Substitutions in an antibody Fv against a Nocardiaceae protein

The starting design was an antibody Fv modelled against a pyridoxamine 5'-phosphate oxidase N-terminal domain-containing protein from Nocardiaceae, where it lay across a largely hydrophobic helical stretch and a neighbouring aromatic patch.

Target: MTWNDLATSKYALLTTYKKDGTPVGTPVWVAPDGDRILIWTTRESWKVRRMRRDPRVLLQECDNRGRTVGTEVHTGTATILDADGTRHVRDTVASKYGVLGALAIRGHRLLRGAEASVGIAIAERGS

Starting design: VH: QITLKESGPTLVKPTQTLTLTCTFSGFSVSSPGVVVSWIRQPPGKALEWLALIDSKDKTNNNPSLKSRLTVTKDTSKNQVVLTMTNMDPVDTATYYCARLSTSLSFAYWGQGTLVTVSS VL: DIQMTQSPSSLSTSVGDRVTITCRASQGIYTGIAWYQQKPGKAPKLLIYETSKLQSGVASRFSGSGSGTDFTFTISSLQPEDVATYFCQQLSPLGITFGQGTKLEIK

Every structure and binding outcome here came from computation, and none from experiment. Binder residues carry H: for the heavy chain or L: for the light, and target residues have no prefix. Numbering is sequential along each chain.

At the start, H:W49, H:L52, L:L91 and L:I96 gathered around L100, while H:N60 hydrogen-bonded to the backbone of Y97, V99 and L100. CDR-L3 reached the aromatic patch of Y11, W29 and Y97, and H:L104 in CDR-H3 rested on L103. Each round was compared with the parent sequence, meaning the best design up to that point.

Round 1 tried H:L104→E + L:S92→R and gave a predicted loss. The leucine had leaned on L103 and the serine on W29, but the variant could not be placed reliably, so its contacts were unknown. Putting charges against nonpolar surface carries a desolvation cost, which may have been the trouble.

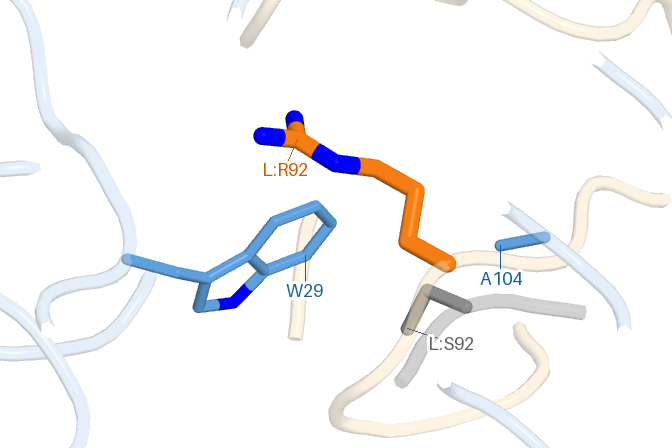
L:S92→R near W29 and A104, with the old side chain gray, the new one orange and target residues blue. Each close-up shows one of several predicted models, with close polar atoms joined by dashes; the text counts only contacts that most of the models share.

In round 2, H:L104→F + L:Y30→N also produced a predicted loss. The pair put a bulkier side chain beside L103 and removed the CDR-L1 ring that had met H108. No dependable binding geometry emerged, leaving the cause unresolved.

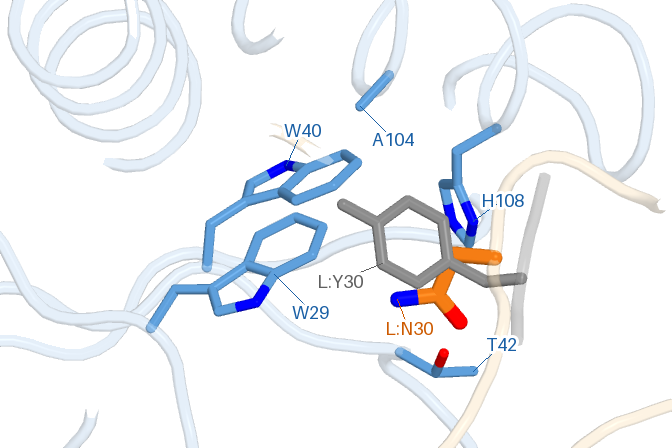
L:Y30→N with W29, W40, T42, A104 and H108.

Round 3, L:E50→D + L:P93→F, brought a predicted gain. In CDR-L3, phenylalanine kept the proline's contacts with W29, Y97, G101 and A104 and extended to W40, V93 and I105, apparently filling a hydrophobic pocket. In CDR-L2, the glutamate had only grazed L111, whereas the shorter aspartate settled against it and formed a salt bridge with R112. The heavy chain added contacts along the helix, although a few interactions disappeared, including the hydrogen bond from H:N60 to Y97. Either substitution could have driven the gain, and both entered the parent sequence.

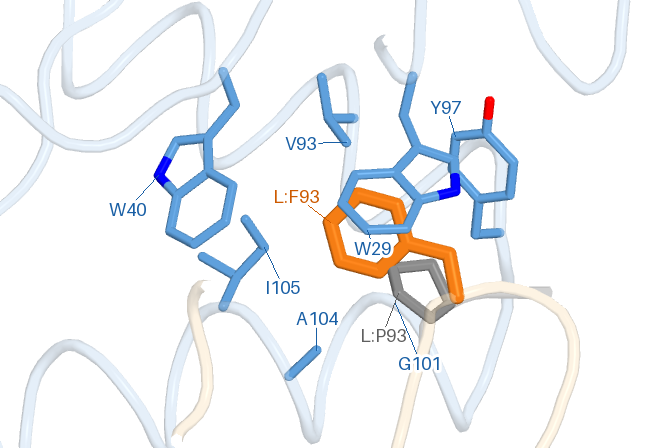
L:P93→F among W29, W40, V93, Y97, G101, A104 and I105.

H:L104→F + L:Q27→Y, in round 4, led to a predicted loss. Phenylalanine retained the leucine's contacts with L103, A104 and G107 and added L111, but H:T102 left L110 and L:K53 lost its hydrogen bond to the L111 backbone. In CDR-L1, tyrosine kept only P27, giving up the glutamine's contact with Y11 and its hydrogen bond to the N64 backbone. The larger rings seemed to displace more than they supplied.

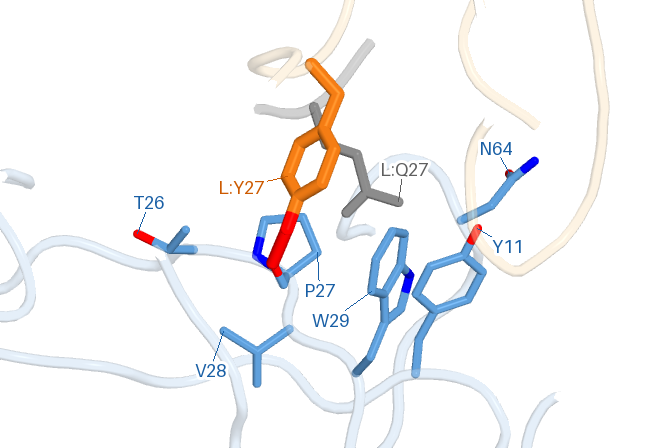
L:Q27→Y beside Y11, P27, W29 and N64.

Round 5 combined H:G33→R + L:L94→T for a predicted gain. Neither glycine nor arginine at the CDR-H1 site engaged the target consistently. In CDR-L3, leucine had touched K10, Y11 and Y97; threonine let go of K10, stayed against both tyrosines and hydrogen-bonded to Y11. A compact side chain with a hydroxyl plausibly suited that surface, though its effect was not isolated. Both substitutions were carried forward.

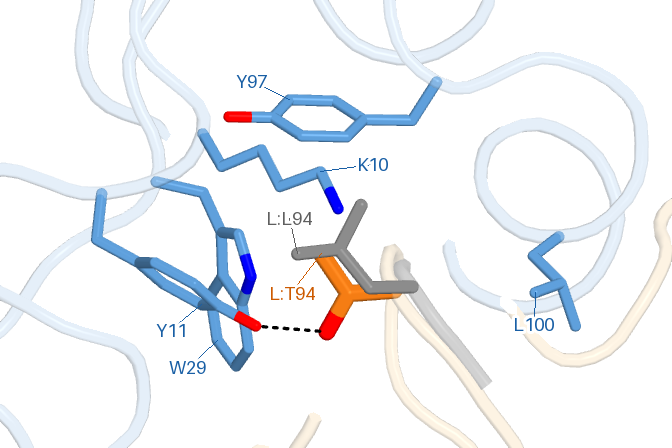
L:L94→T with K10, Y11, W29, Y97 and L100.

With L:F93→Y + L:G95→R, round 6 returned a large predicted loss. The phenylalanine had occupied the pocket and the glycine had just brushed L100, while the variant found no trustworthy placement. Burying a hydroxyl, or forcing arginine into a loop position that may need glycine's flexibility, could each have been responsible.

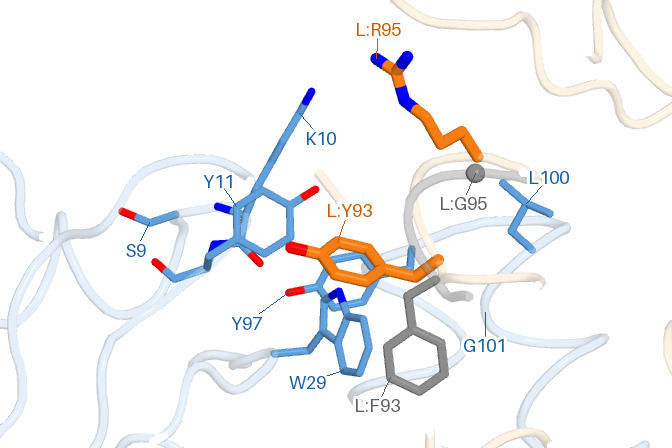
L:F93→Y + L:G95→R laid onto the earlier design's pose, near Y11, W29, Y97, L100 and G101.

Round 7 introduced L:I29→M + L:T94→I, and the result was a predicted gain. The CDR-L1 residue made no lasting target contact in either form. Isoleucine gave up the threonine's hydrogen bond but kept Y11 and Y97 and added W29, suggesting that nonpolar coverage of the rings could stand in for that bond. Elsewhere H:R33 came against R106, while L:Q27 lost Y11 and L:Y30 lost T42 and a hydrogen bond to T41. The pair joined the parent sequence.

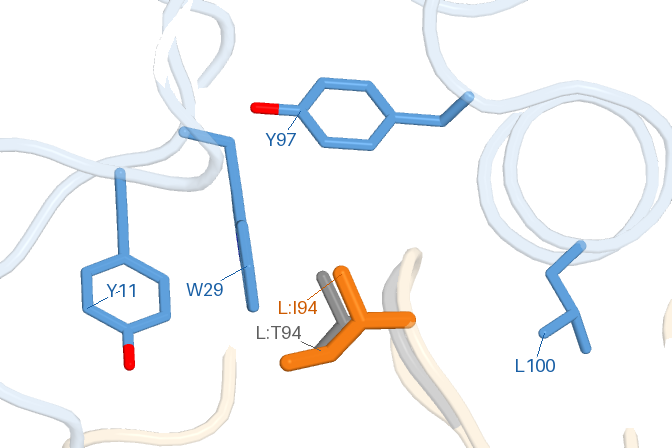
L:T94→I beside Y11, W29, Y97 and L100.

In round 8, L:Y30→L + L:I94→L came out as a predicted loss. L:L30 preserved the tyrosine's contacts with W29 and W40 and added T41, and L:L94 preserved the isoleucine's and added K10. The contacts alone did not explain the result. Shape may have mattered, with a ring fitting the tryptophans better or a beta-branched residue better suiting CDR-L3.

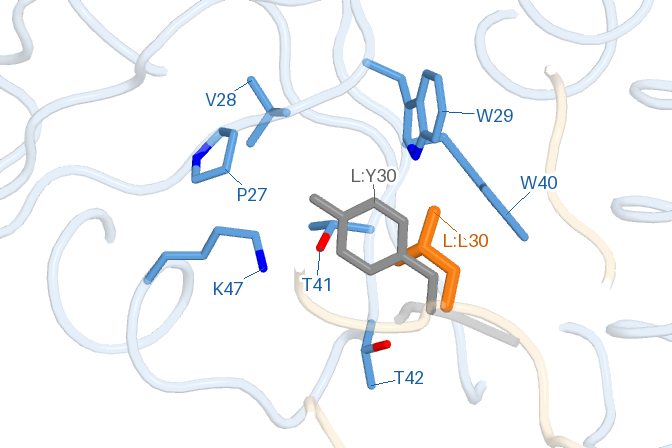
L:Y30→L with P27, W29, W40, T41 and T42.

Round 9 paired H:D54→F + H:S103→W and yielded a predicted loss. Tryptophan lay against L110 and L111, where serine had hardly reached L111. In CDR-H2, however, phenylalanine made only glancing contact with V99, on which the aspartate had rested. Greater hydrophobicity apparently did not ensure a better fit, even opposite a valine.

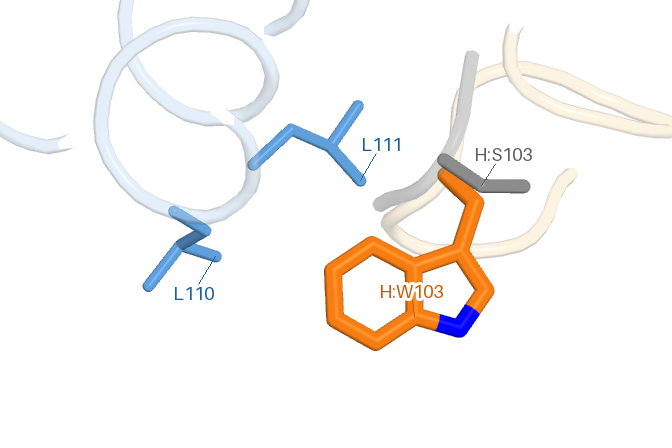
H:S103→W next to L110 and L111.

For L:D50→L + L:S92→R in round 10, the outcome was a large predicted loss. Leucine stayed on L111 but could not form the salt bridge to R112. Arginine merely skimmed W29, L100 and A104, whereas serine had sat against W29, and the heavy-chain contacts along the helix rearranged. Both the missing charge pair and a long cation in a small residue's place were plausible causes.

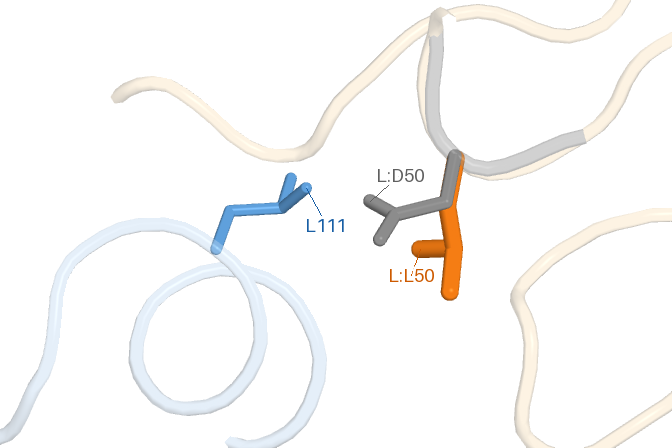
L:D50→L beside L111, with the old binder laid onto the new pose.

Round 11 restored two starting residues through L:D50→E + L:F93→P, at a large predicted loss. The R112 salt bridge disappeared, contact with L111 became marginal, and proline fell short of W40, V93 and I105. Heavy-chain contacts with L103, R106 and L110 went too. This mirrored round 3 and suggested that the later substitutions had not made that pair dispensable.

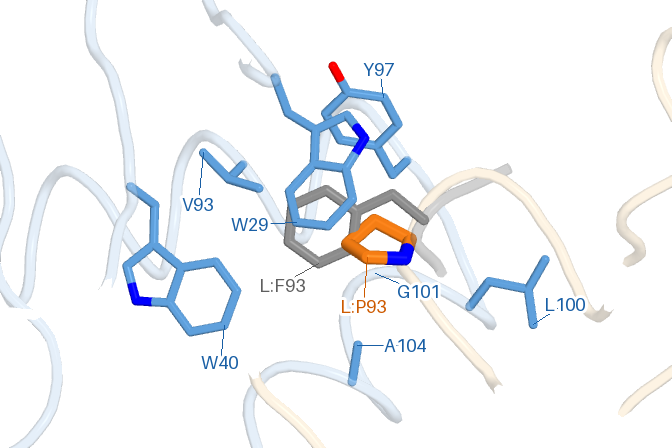
L:F93→P among W29, W40, V93, Y97, G101 and A104.

L:G95→H + L:I96→L gave a large predicted loss in round 12. Histidine made no more of L100 than glycine had, and leucine lost the isoleucine's hold on that residue. Although the two are isomers, moving the branch point may have drawn the side chain away, and replacing glycine may also have strained the loop.

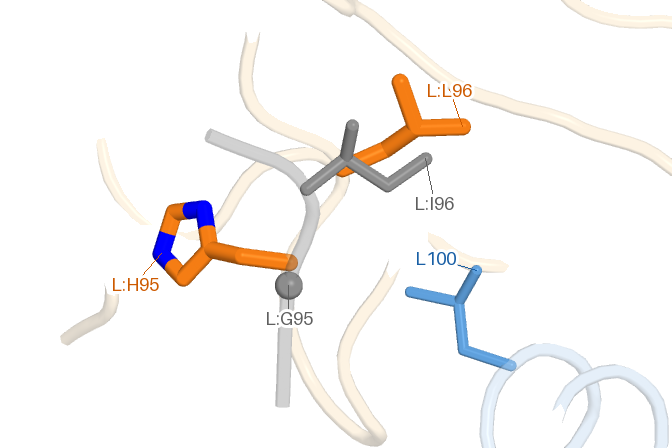
L:G95→H + L:I96→L around L100.

Round 13 tested H:N60→Y + L:F93→R and registered a large predicted loss. Asparagine had hydrogen-bonded to the backbone of V99 and L100, and phenylalanine had filled the pocket. The variant's position was too uncertain to read contacts from, but removing that amide while offering a charge to a nonpolar cavity probably disturbed both sites.

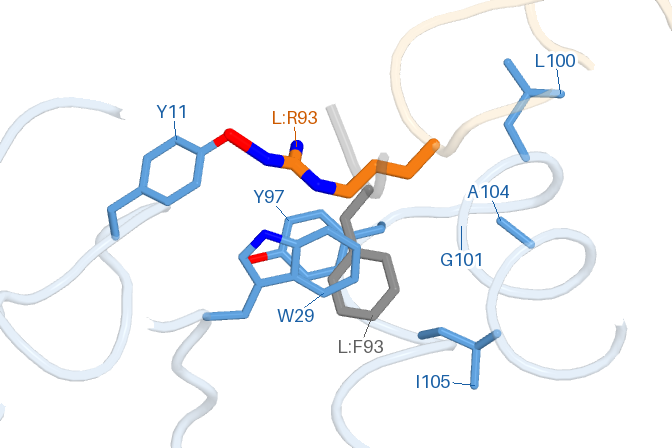
L:F93→R with Y11, W29, Y97, L100, G101, A104 and I105.

In round 14, H:S103→N + L:F93→M left predicted binding essentially unchanged. Methionine reached all of the phenylalanine's partners except A104, and asparagine met L111 more fully than serine had, while heavy-chain contacts with R106 and L110 lapsed. The pocket seemed to accept a flexible hydrophobic chain in place of a ring, although the asparagine could have masked a cost. The parent sequence was retained.

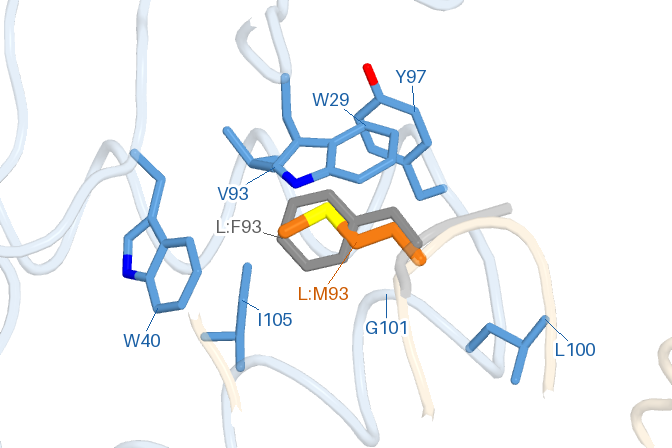
L:F93→M among W29, W40, V93, Y97, G101 and I105.

Round 15, H:S31→T + L:F93→P, resulted in a predicted loss. The CDR-H1 residue had no stable target contact before or after, and proline again failed to reach W40, V93 and I105. Because L:D50 remained this time, the result pointed to pocket filling as valuable in its own right, assuming the threonine had little effect.

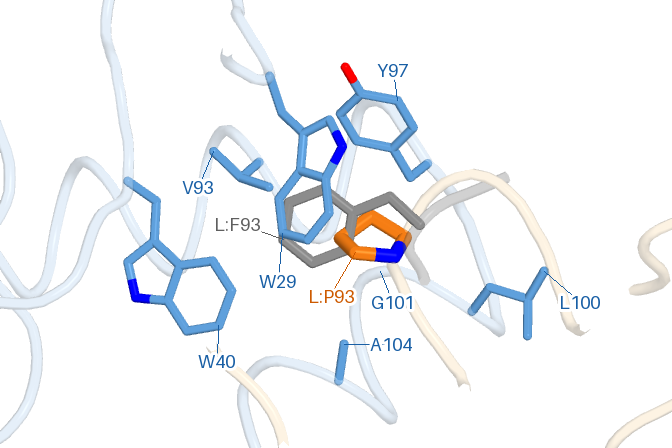
L:F93→P with W29, W40, V93, Y97, L100, G101 and A104.

From H:N60→R + L:F93→Y in round 16 came a large predicted loss. Arginine still touched L100 but made none of the asparagine's backbone hydrogen bonds. Tyrosine lay against Y11, W29 and Y97, away from W40, V93 and I105, and its neighbours L:S92 and L:I94 both lost W29. The hydroxyl may have kept the ring out of the pocket, which would also fit round 6.

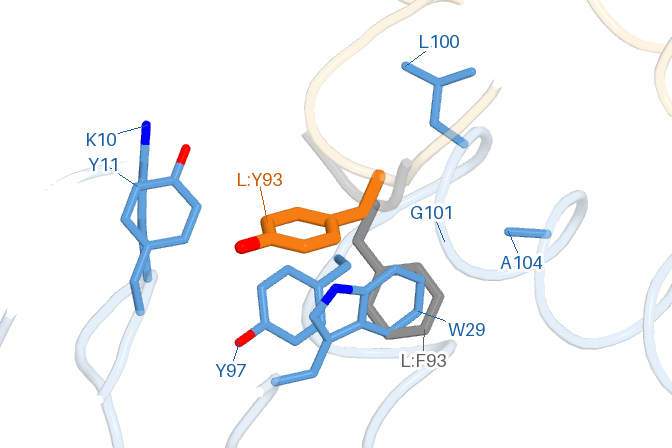
L:F93→Y near Y11, W29, Y97, L100, G101 and A104.

Round 17 made the substitutions H:D54→N + L:D50→E and showed a predicted loss. Asparagine kept the aspartate's contact with V99. Glutamate only brushed L110 and L111 and formed no salt bridge, while H:V35 left L103 and H:T102 left L110. Since the charge at L:50 was the same, side-chain length seemed to govern the pairing with R112.

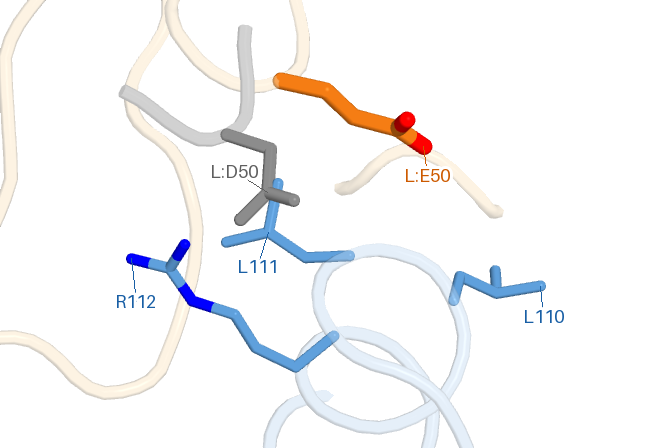
L:D50→E beside L110, L111 and R112.

The best design overall was the parent sequence established in round 7, carrying H:G33→R + L:I29→M + L:E50→D + L:P93→F + L:L94→I. It represented a large predicted gain over the start, and its interface was modelled with moderate confidence.

Final design: VH: QITLKESGPTLVKPTQTLTLTCTFSGFSVSSPRVVVSWIRQPPGKALEWLALIDSKDKTNNNPSLKSRLTVTKDTSKNQVVLTMTNMDPVDTATYYCARLSTSLSFAYWGQGTLVTVSS VL: DIQMTQSPSSLSTSVGDRVTITCRASQGMYTGIAWYQQKPGKAPKLLIYDTSKLQSGVASRFSGSGSGTDFTFTISSLQPEDVATYFCQQLSFIGITFGQGTKLEIK

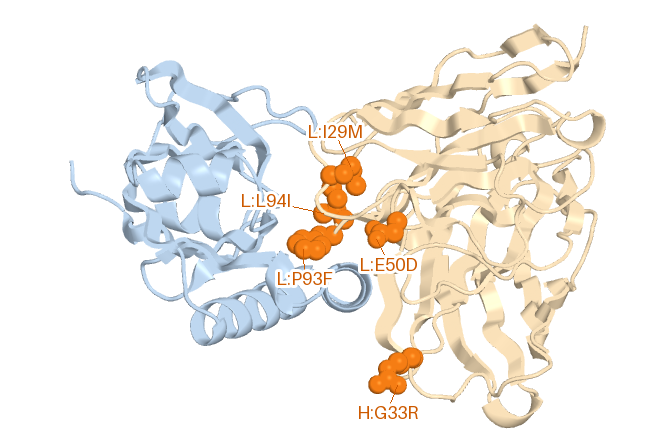
The whole final complex, with the target pale blue, the binder pale orange and the side chains that differ from the start as orange spheres.

Taken together, the predictions favored a sizeable nonpolar side chain at L:93, reaching past W29 and Y97 to W40, V93 and I105. Phenylalanine served and methionine appeared tolerated, whereas every round that put proline, tyrosine or arginine there was a predicted loss. They also favored aspartate at L:50 for the salt bridge to R112, and a beta-branched residue, preferably isoleucine, at L:94 against the aromatic patch. Substitutions always came in pairs, so these preferences remained inferences. H:R33 and L:M29 may simply have been passengers, and the arginine sat close to the like charge of R106.

Around that core, the predictions favored keeping H:N60 on the backbone of V99 and L100, the hydrophobic cluster including L:I96 around L100, leucine at H:104 along the helix, and L:Q27 and L:Y30 in CDR-L1. Small residues were preferred at L:92 and L:95. The changes to avoid were new charges against nonpolar surface, polar groups in the pocket, and extra bulk that came at the price of an existing hydrogen bond or close fit.